# A minibinder against a Chloroflexota UPF0235 protein

An arginine on a β-strand marks one edge of the site studied here, on the UPF0235 protein E6I44_11725 from a Chloroflexota bacterium. From that strand, the surface runs past a lysine and a serine to a helix carrying both polar and hydrophobic side chains. All structures and binding effects described here were predicted by computation, and none was measured.

Target sequence, possibly a single domain of the protein: MLALRRDGERVTFTIRVTSRAAANSVGGERDGALLVRVSAPPVEGKANRAVIVLLAEALGLPKSAVRVERGTTARTKRVSVPRDAEAALQRLTK

Starting design, a 63-residue minibinder: SPAEREREARRLVREADRMLDAGTFTLAQLRELVARFGDSEVVIGFRQYAMMTMGIDPEELNQ

Predicted complex (target, then binder):
Amino acid sequence: MLALRRDGERVTFTIRVTSRAAANSVGGERDGALLVRVSAPPVEGKANRAVIVLLAEALGLPKSAVRVERGTTARTKRVSVPRDAEAALQRLTK
Amino acid sequence: SPAEREREARRLVREADRMLDAGTFTLAQLRELVARFGDSEVVIGFRQYAMMTMGIDPEELNQ
């Protein structure tokens, strides 16, 4: 089950990122974290950009609505999205 | 009004995002957007994405 924190107009959750993956994908959950795979290298800006783009596409959100709140240099990151995207976010955990 | 200000910030970010995708958005334009609307929710999110896309770090926004 994905661990969510509801903070006013946003929900915050944890992702676990695998960089240099064969393809970009998001889905599944492990230890309360959403699993995210990106083909981008584990260079801070590139992986984070790919994460933002992938989550925005998967959730039907503009890129500006997805924020990496903490862990910008780590495989485990805190991310926030608008609260009304919570249902779409839960569907990604399958 | 605050609502009008947030609506203007959203409009500017939509235009900025199009320019960023086209490769025509500049650091000077980002600095101006942040200076005028840096506390707006939509600009806070856009700033992070734009910096990652343009390959700039926070110190460059202070120059």
């Amino acid at each position: 089950m994905l661990a969510l924190r509801r903070d006013g107009e946003r929900v915050t959750f944890t992702i676990r990122v695998t960089s240099r993956a064969a393809a970009n994908s998001v889905g599944g959950e492990r230890d309360g974290a959403l699993l995210v795979r990106v083909s981008a290298p584990p260079v801070e800006g590139k992986a984070n950009r790919a994460v933002i783009v992938l989550l925005a596409e998967a959730l039907g959100l503009p890129k500006s609505a997805v924020r990496v709140e903490r862990g910008t240099t780590a495989r485990t990151k805190r991310v926030s999205v608008p609260r009304d995207a919570e249902a779409a976010l839960q569907r990604l955990t399958k | 009004s605050p609502a009008e200000r947030e609506r203007e910030a959203r409009r500017l970010v939509r235009e900025a995002d199009r320019m960023l995708d086209a490769g025509t958005f500049t650091l000077a334009q980002l600095r101006e957007l942040v200076a005028r609307f840096g506390d707006s929710e939509v600009v806070i999110g856009f700033r992070q994405y734009a910096m990652m896309t343009m390959g700039i770090d926070p110190e460059e926004l202070n120059q």

Helix 3 of the binder supplied most of the starting interface, while D17 and D21 on its helix 1 formed salt bridges with target K63. All mutations were in the binder, and each candidate was built from, and compared with, the best design so far.

## Helix 3 and the target strand

Candidate 1 combined Q48N and M52N. Binder Q48 had rested against target V68 and hydrogen-bonded to its backbone, while binder M52 had lain across target N48, R49 and I52. Predicted affinity worsened, and the binder could not be placed reliably. Asparagine is shorter than either original residue and much more polar than methionine, so either mutation could have contributed.

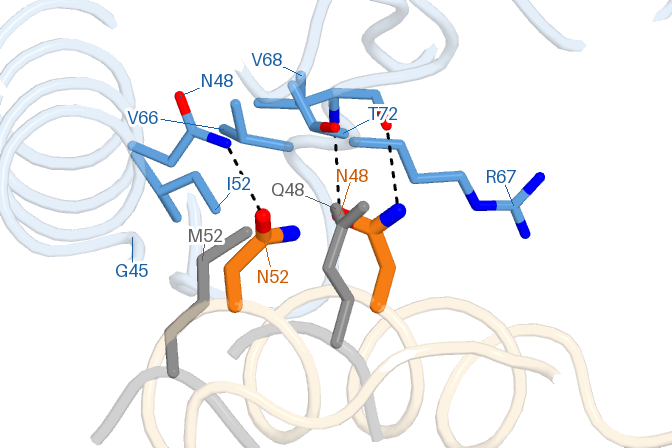
M52N and Q48N near target N48, I52 and V68, with old side chains in gray, new ones in orange and target residues in blue. Only one of the repeated predictions is pictured each time, with dashes for its possible hydrogen bonds; the discussion ignores those that don't recur across predictions.

Candidate 2 carried L20I, F46L and Q48N. Binder L20 had made no lasting target contact, F46 had grazed target S64, and Q48 had engaged target V68. With these mutations, computed binding came out far weaker. No dependable complex emerged, and this candidate alone could not separate their effects.

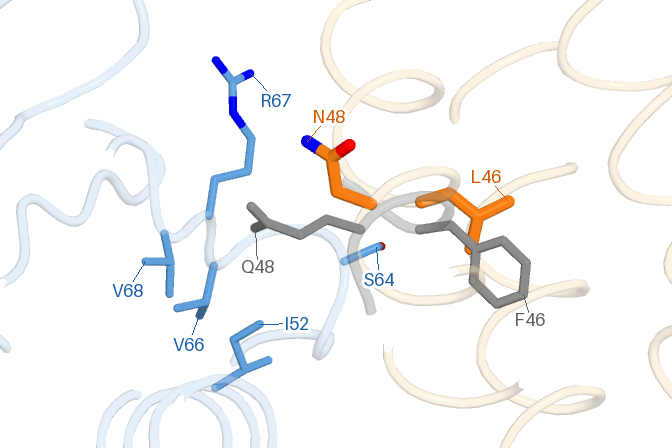
Q48N and F46L with target S64, V66, R67 and V68.

Candidate 3 had only Q48N, at the binder's hydrogen bond to the backbone of target V68. Once it was made, the binder was predicted to grip far more loosely, and its placement was uncertain. Asparagine keeps the amide but is one methylene shorter, which probably left the strand out of reach. Why the predicted loss was milder in candidate 1 remained unexplained.

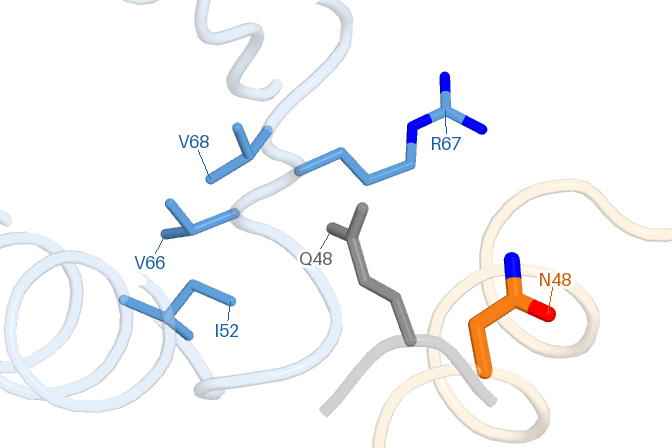
Q48N with target I52, V66, R67 and V68.

## The surface around target K63 and S64

Candidate 4 joined L20I and F46L with the loop mutation D57T. Of the original residues, only F46 had reached the target, brushing S64. Predicted affinity improved, and this became the best design so far. Binder L46 settled against target S64, while I20 and T57 made no consistent target contact. Binder D17 traded its salt bridge with target K63 for a hydrogen bond to S64, D21 added packing against K63, and Y49 drew away from target R49 and V53. The smaller leucine may have seated the helix better, although no mutation was isolated.

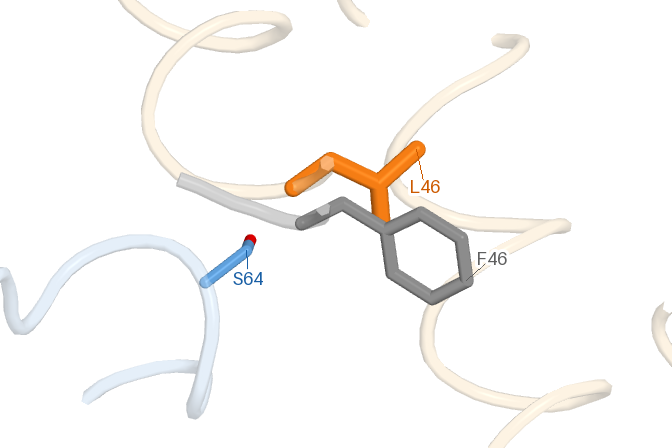
F46L beside target S64.

Candidate 5 introduced G45R, Y49W and M52K. Binder G45 had skimmed target S64 and R67, Y49 had leaned on target I52 and K63, and M52 had met target N48 and I52. With this set, modelled binding came out far weaker, and no reliable arrangement was found. Added bulk, or added positive charge near the target's arginines and lysine, could have been responsible.

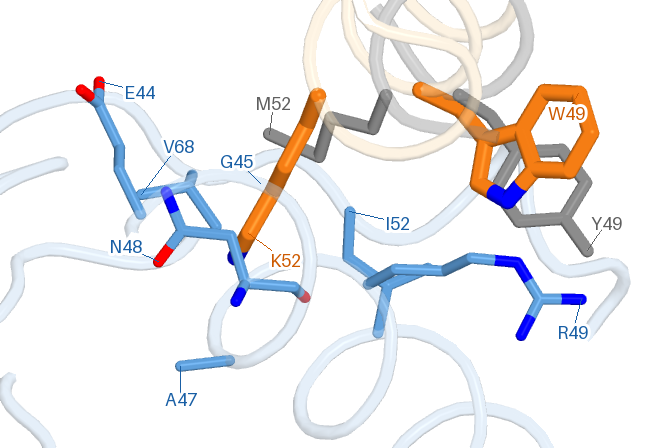
Y49W and M52K laid onto the earlier design's pose, near target N48, R49, I52 and V68.

Candidate 6 made the single mutation G45A, where the binder passed close to target S64 and R67. The binder was then expected to hold the target far more loosely, and it had no well-defined position. Alanine usually stabilizes a helix relative to glycine, so the likelier explanation was a gap too narrow for even a methyl group. Such crowding would also fit the arginine in candidate 5.

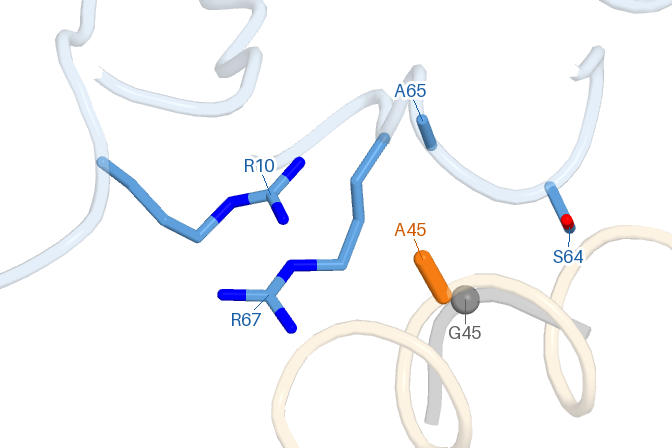
G45A with target R10, S64, A65 and R67.

Candidate 7 applied Q48N to the design from candidate 4, in which binder Q48 lay against target R67 and V68 and hydrogen-bonded to the V68 backbone. Predicted affinity worsened sharply, with no trustworthy pose. The mutations carried forward had apparently not relieved the need for glutamine's reach.

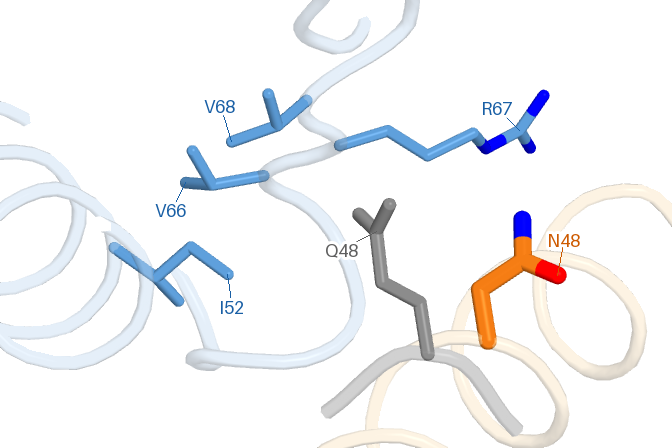
Q48N beside target I52, V66, R67 and V68.

Candidate 8 carried Y49A, removing the binder ring that had rested on target I52 and K63. With this mutation, computed binding came out far stronger, making it the best design so far. Binder A49 nestled against target K63 and S64. Binder D17 gained contact with target P62 and a hydrogen bond to the S64 backbone, and the backbone of binder E41 hydrogen-bonded to target R67. Binder D21 lost its packing with K63, I44 left R67, and T53 lost a hydrogen bond to target R49. Tyrosine may have fitted awkwardly, its removal letting the helices reseat.

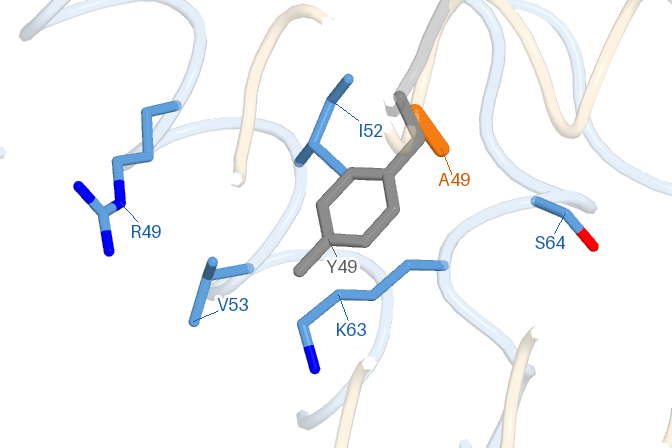
Y49A among target R49, I52, V53, K63 and S64.

## The face opposite the target helix

Candidate 9 paired V13A with M52N. Binder V13 had lightly touched target S64, and M52 now spanned target N48, I52 and V68. Once both were made, the predicted grip was far looser, and the complex could not be modelled with confidence. Loss of methionine's nonpolar surface was a plausible cause, but V13A could not be excluded.

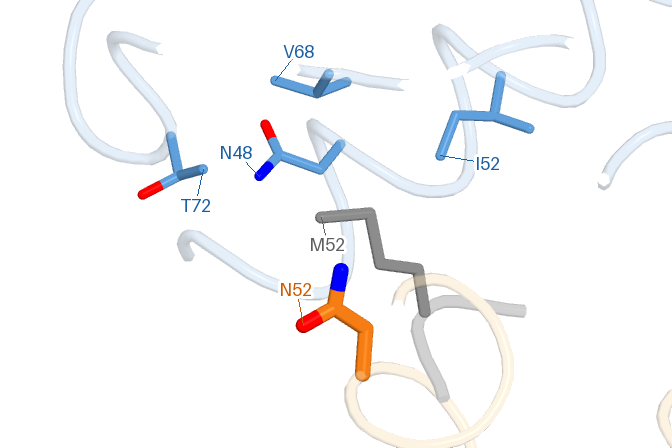
M52N with target N48, I52, V68 and T72.

Candidate 10 combined E6K and M52N. Binder E6 had no persistent partner on the target, whereas M52 bridged the target's helix and strand. Predicted affinity fell steeply, and the binding pose was unresolved. The mutation shared with candidate 9 drew suspicion to M52N, without proving it responsible.

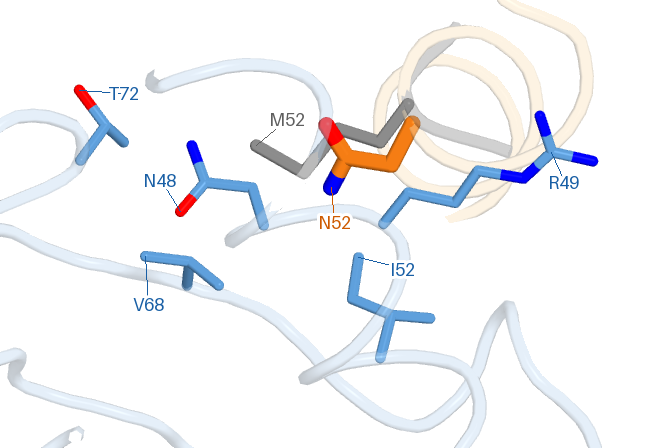
M52N laid onto the earlier design's pose, near target N48, R49, I52 and V68.

Candidate 11 carried Q48I and A49Q. Binder Q48 had hydrogen-bonded to the backbone of target V68, and A49 had sat against target K63 and S64. With this pair, modelled binding came out far weaker, with no credible placement. Isoleucine's side chain cannot form a hydrogen bond, which offered one explanation. The separate effect of glutamine at binder position 49 was unknown.

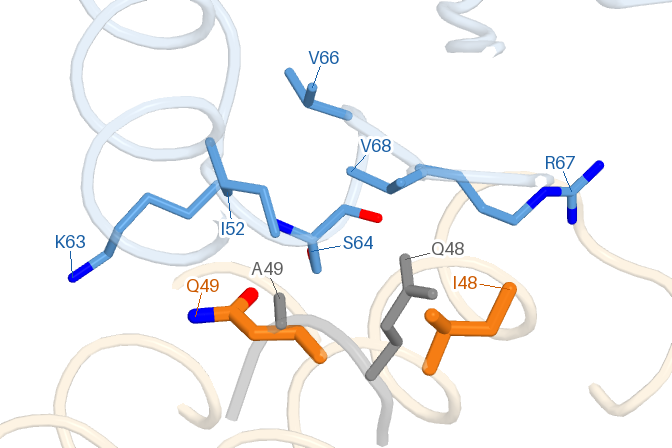
A49Q and Q48I with target I52, K63, S64 and V68.

Candidate 12 introduced L46F and A49W. Both original binder residues had contacted target S64, and A49 had also met K63. After these mutations, the binder was predicted to grip far more loosely. Yet binder F46 still met S64, and W49 spread over target R49, I52, V53, K63 and S64. Binder I44 regained target R67, and binder R10 formed a salt bridge with target E9. However, binder D17 lost target P62 and the S64 backbone, and the backbone of binder T53 lost a hydrogen bond to target R49. Two large rings on neighboring turns may have strained the fit.

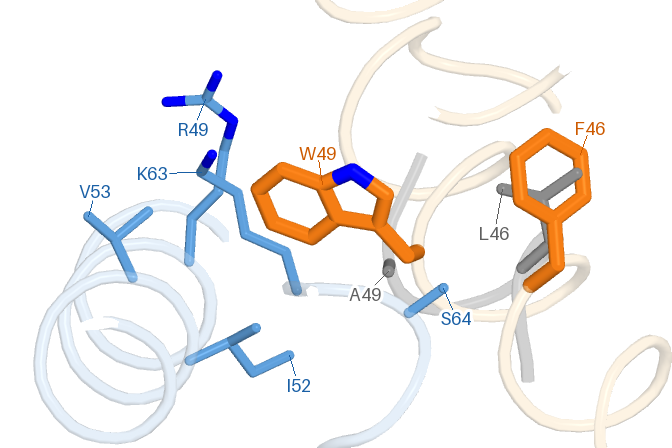
A49W and L46F with target R49, I52, V53, K63 and S64.

## Along the length of helix 3

Candidate 13 placed Q48N in the design from candidate 8, where binder Q48 still touched target V68 and bonded to its backbone. Predicted affinity dropped greatly, and no convincing pose was obtained. Glutamine's length thus seemed to matter whether its neighbor was tyrosine or alanine.

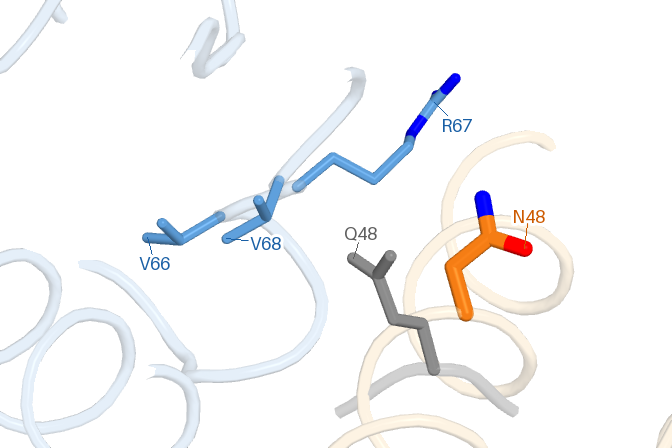
Q48N next to target V66, R67 and V68.

Candidate 14 combined R10W and M52E. Binder R10 had no regular target contact, while M52 covered target N48, I52 and V68. With these mutations, computed binding came out far weaker, and the binder's position was indeterminate. Burying a carboxylate against isoleucine and valine would be costly even with target R49 nearby, though R10W might also have contributed.

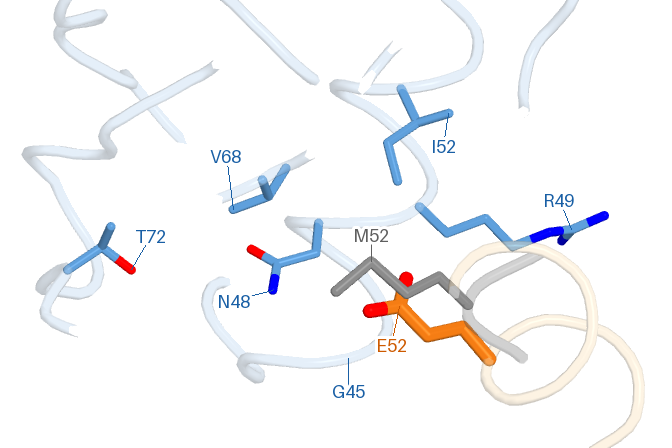
M52E among target N48, R49, I52 and V68.

Candidate 15 carried E41K and L46M. Binder E41 had held target R67 through a salt bridge and a backbone hydrogen bond, and L46 had rested on target S64. Once they were made, the expected grip was far looser, without a reliable model of the complex. Reversing the charge opposite R67 probably turned attraction into repulsion, but L46M was not tested separately.

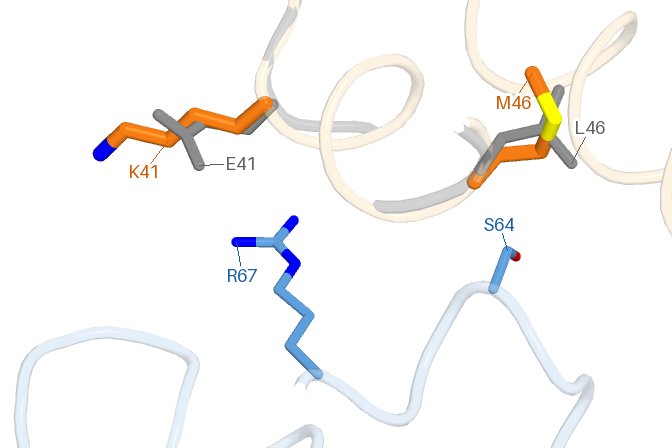
E41K and L46M laid onto the earlier design's pose, with target S64 and R67.

Candidate 16 isolated M52N, replacing the binder side chain that lay over target N48, I52 and V68. Predicted affinity worsened greatly, and the pose was again uncertain. This mutation was therefore sufficient for a loss like those of candidates 9 and 10. A short amide presumably could not cover the hydrophobic patch that methionine had.

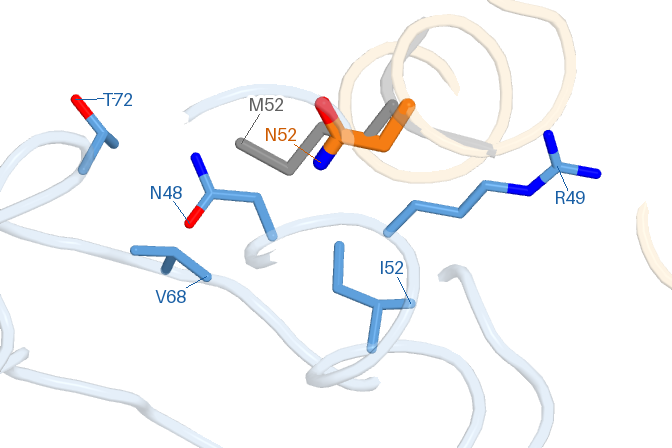
M52N laid onto the earlier design's pose, beside target N48, R49, I52 and V68.

Candidate 17 paired V42D with A49W. Binder V42 had only grazed target R67, and A49 had adjoined target K63 and S64. With this pair, modelled binding came out stronger, and the candidate became the best design so far. Binder W49 covered target R49, I52, V53, K63 and S64, while D42 made no lasting target contact. Binder I44 regained target R67 and M52 regained target R49. Binder D17 left target P62, Q48 lost its packing against V68, and T53 lost its backbone hydrogen bond to R49.

Unlike candidate 12, this design kept L46 and the bond from D17 to the S64 backbone. Leucine may have left room for the tryptophan, or aspartate may have complemented the positively charged site from a distance. The comparison could not distinguish these explanations.

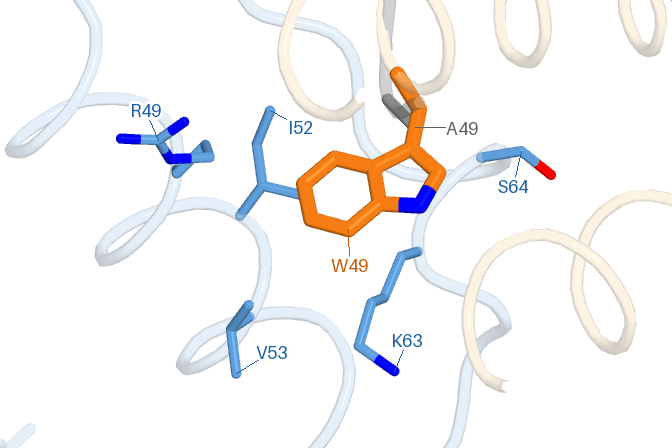
A49W against target R49, I52, V53, K63 and S64.

## The resulting complex

Candidate 17 was the best design overall, carrying L20I, V42D, F46L, Y49W and D57T relative to the start. Its predicted binding was far stronger than the starting design's, and its interface was modelled with confidence.

Final sequence: SPAEREREARRLVREADRMIDAGTFTLAQLRELVARFGDSEDVIGLRQWAMMTMGITPEELNQ

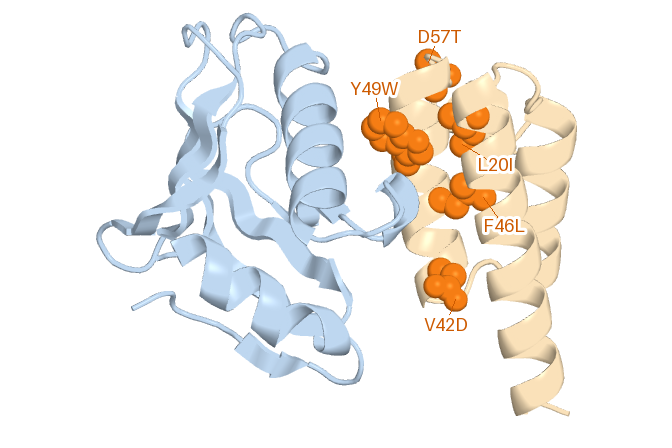
The whole final complex, with the target in pale blue, the binder in pale orange and side chains that differ from the start as orange spheres.

## What the target asks of a binder

The predictions favored a binder helix with glycine at 45 for close approach, glutamine at 48 to reach the backbone of target V68, and a long nonpolar methionine at 52 against target I52. Single mutations supported each of these. Acidic side chains accompanied them, with binder E41 opposite target R67, D21 opposite K63 and D17 hydrogen-bonded to S64, while binder I44 lay against R67. These were not tested individually.

At binder position 49, the predictions preferred alanine to tyrosine, and favored tryptophan further in a design that also had L46 and D42. They argued against adding a side chain at 45, shortening or removing the amide at 48, and placing a short polar residue at 52. Less certainly, they disfavored a charge at 52, lysine at 41, and large aromatic rings at both 46 and 49.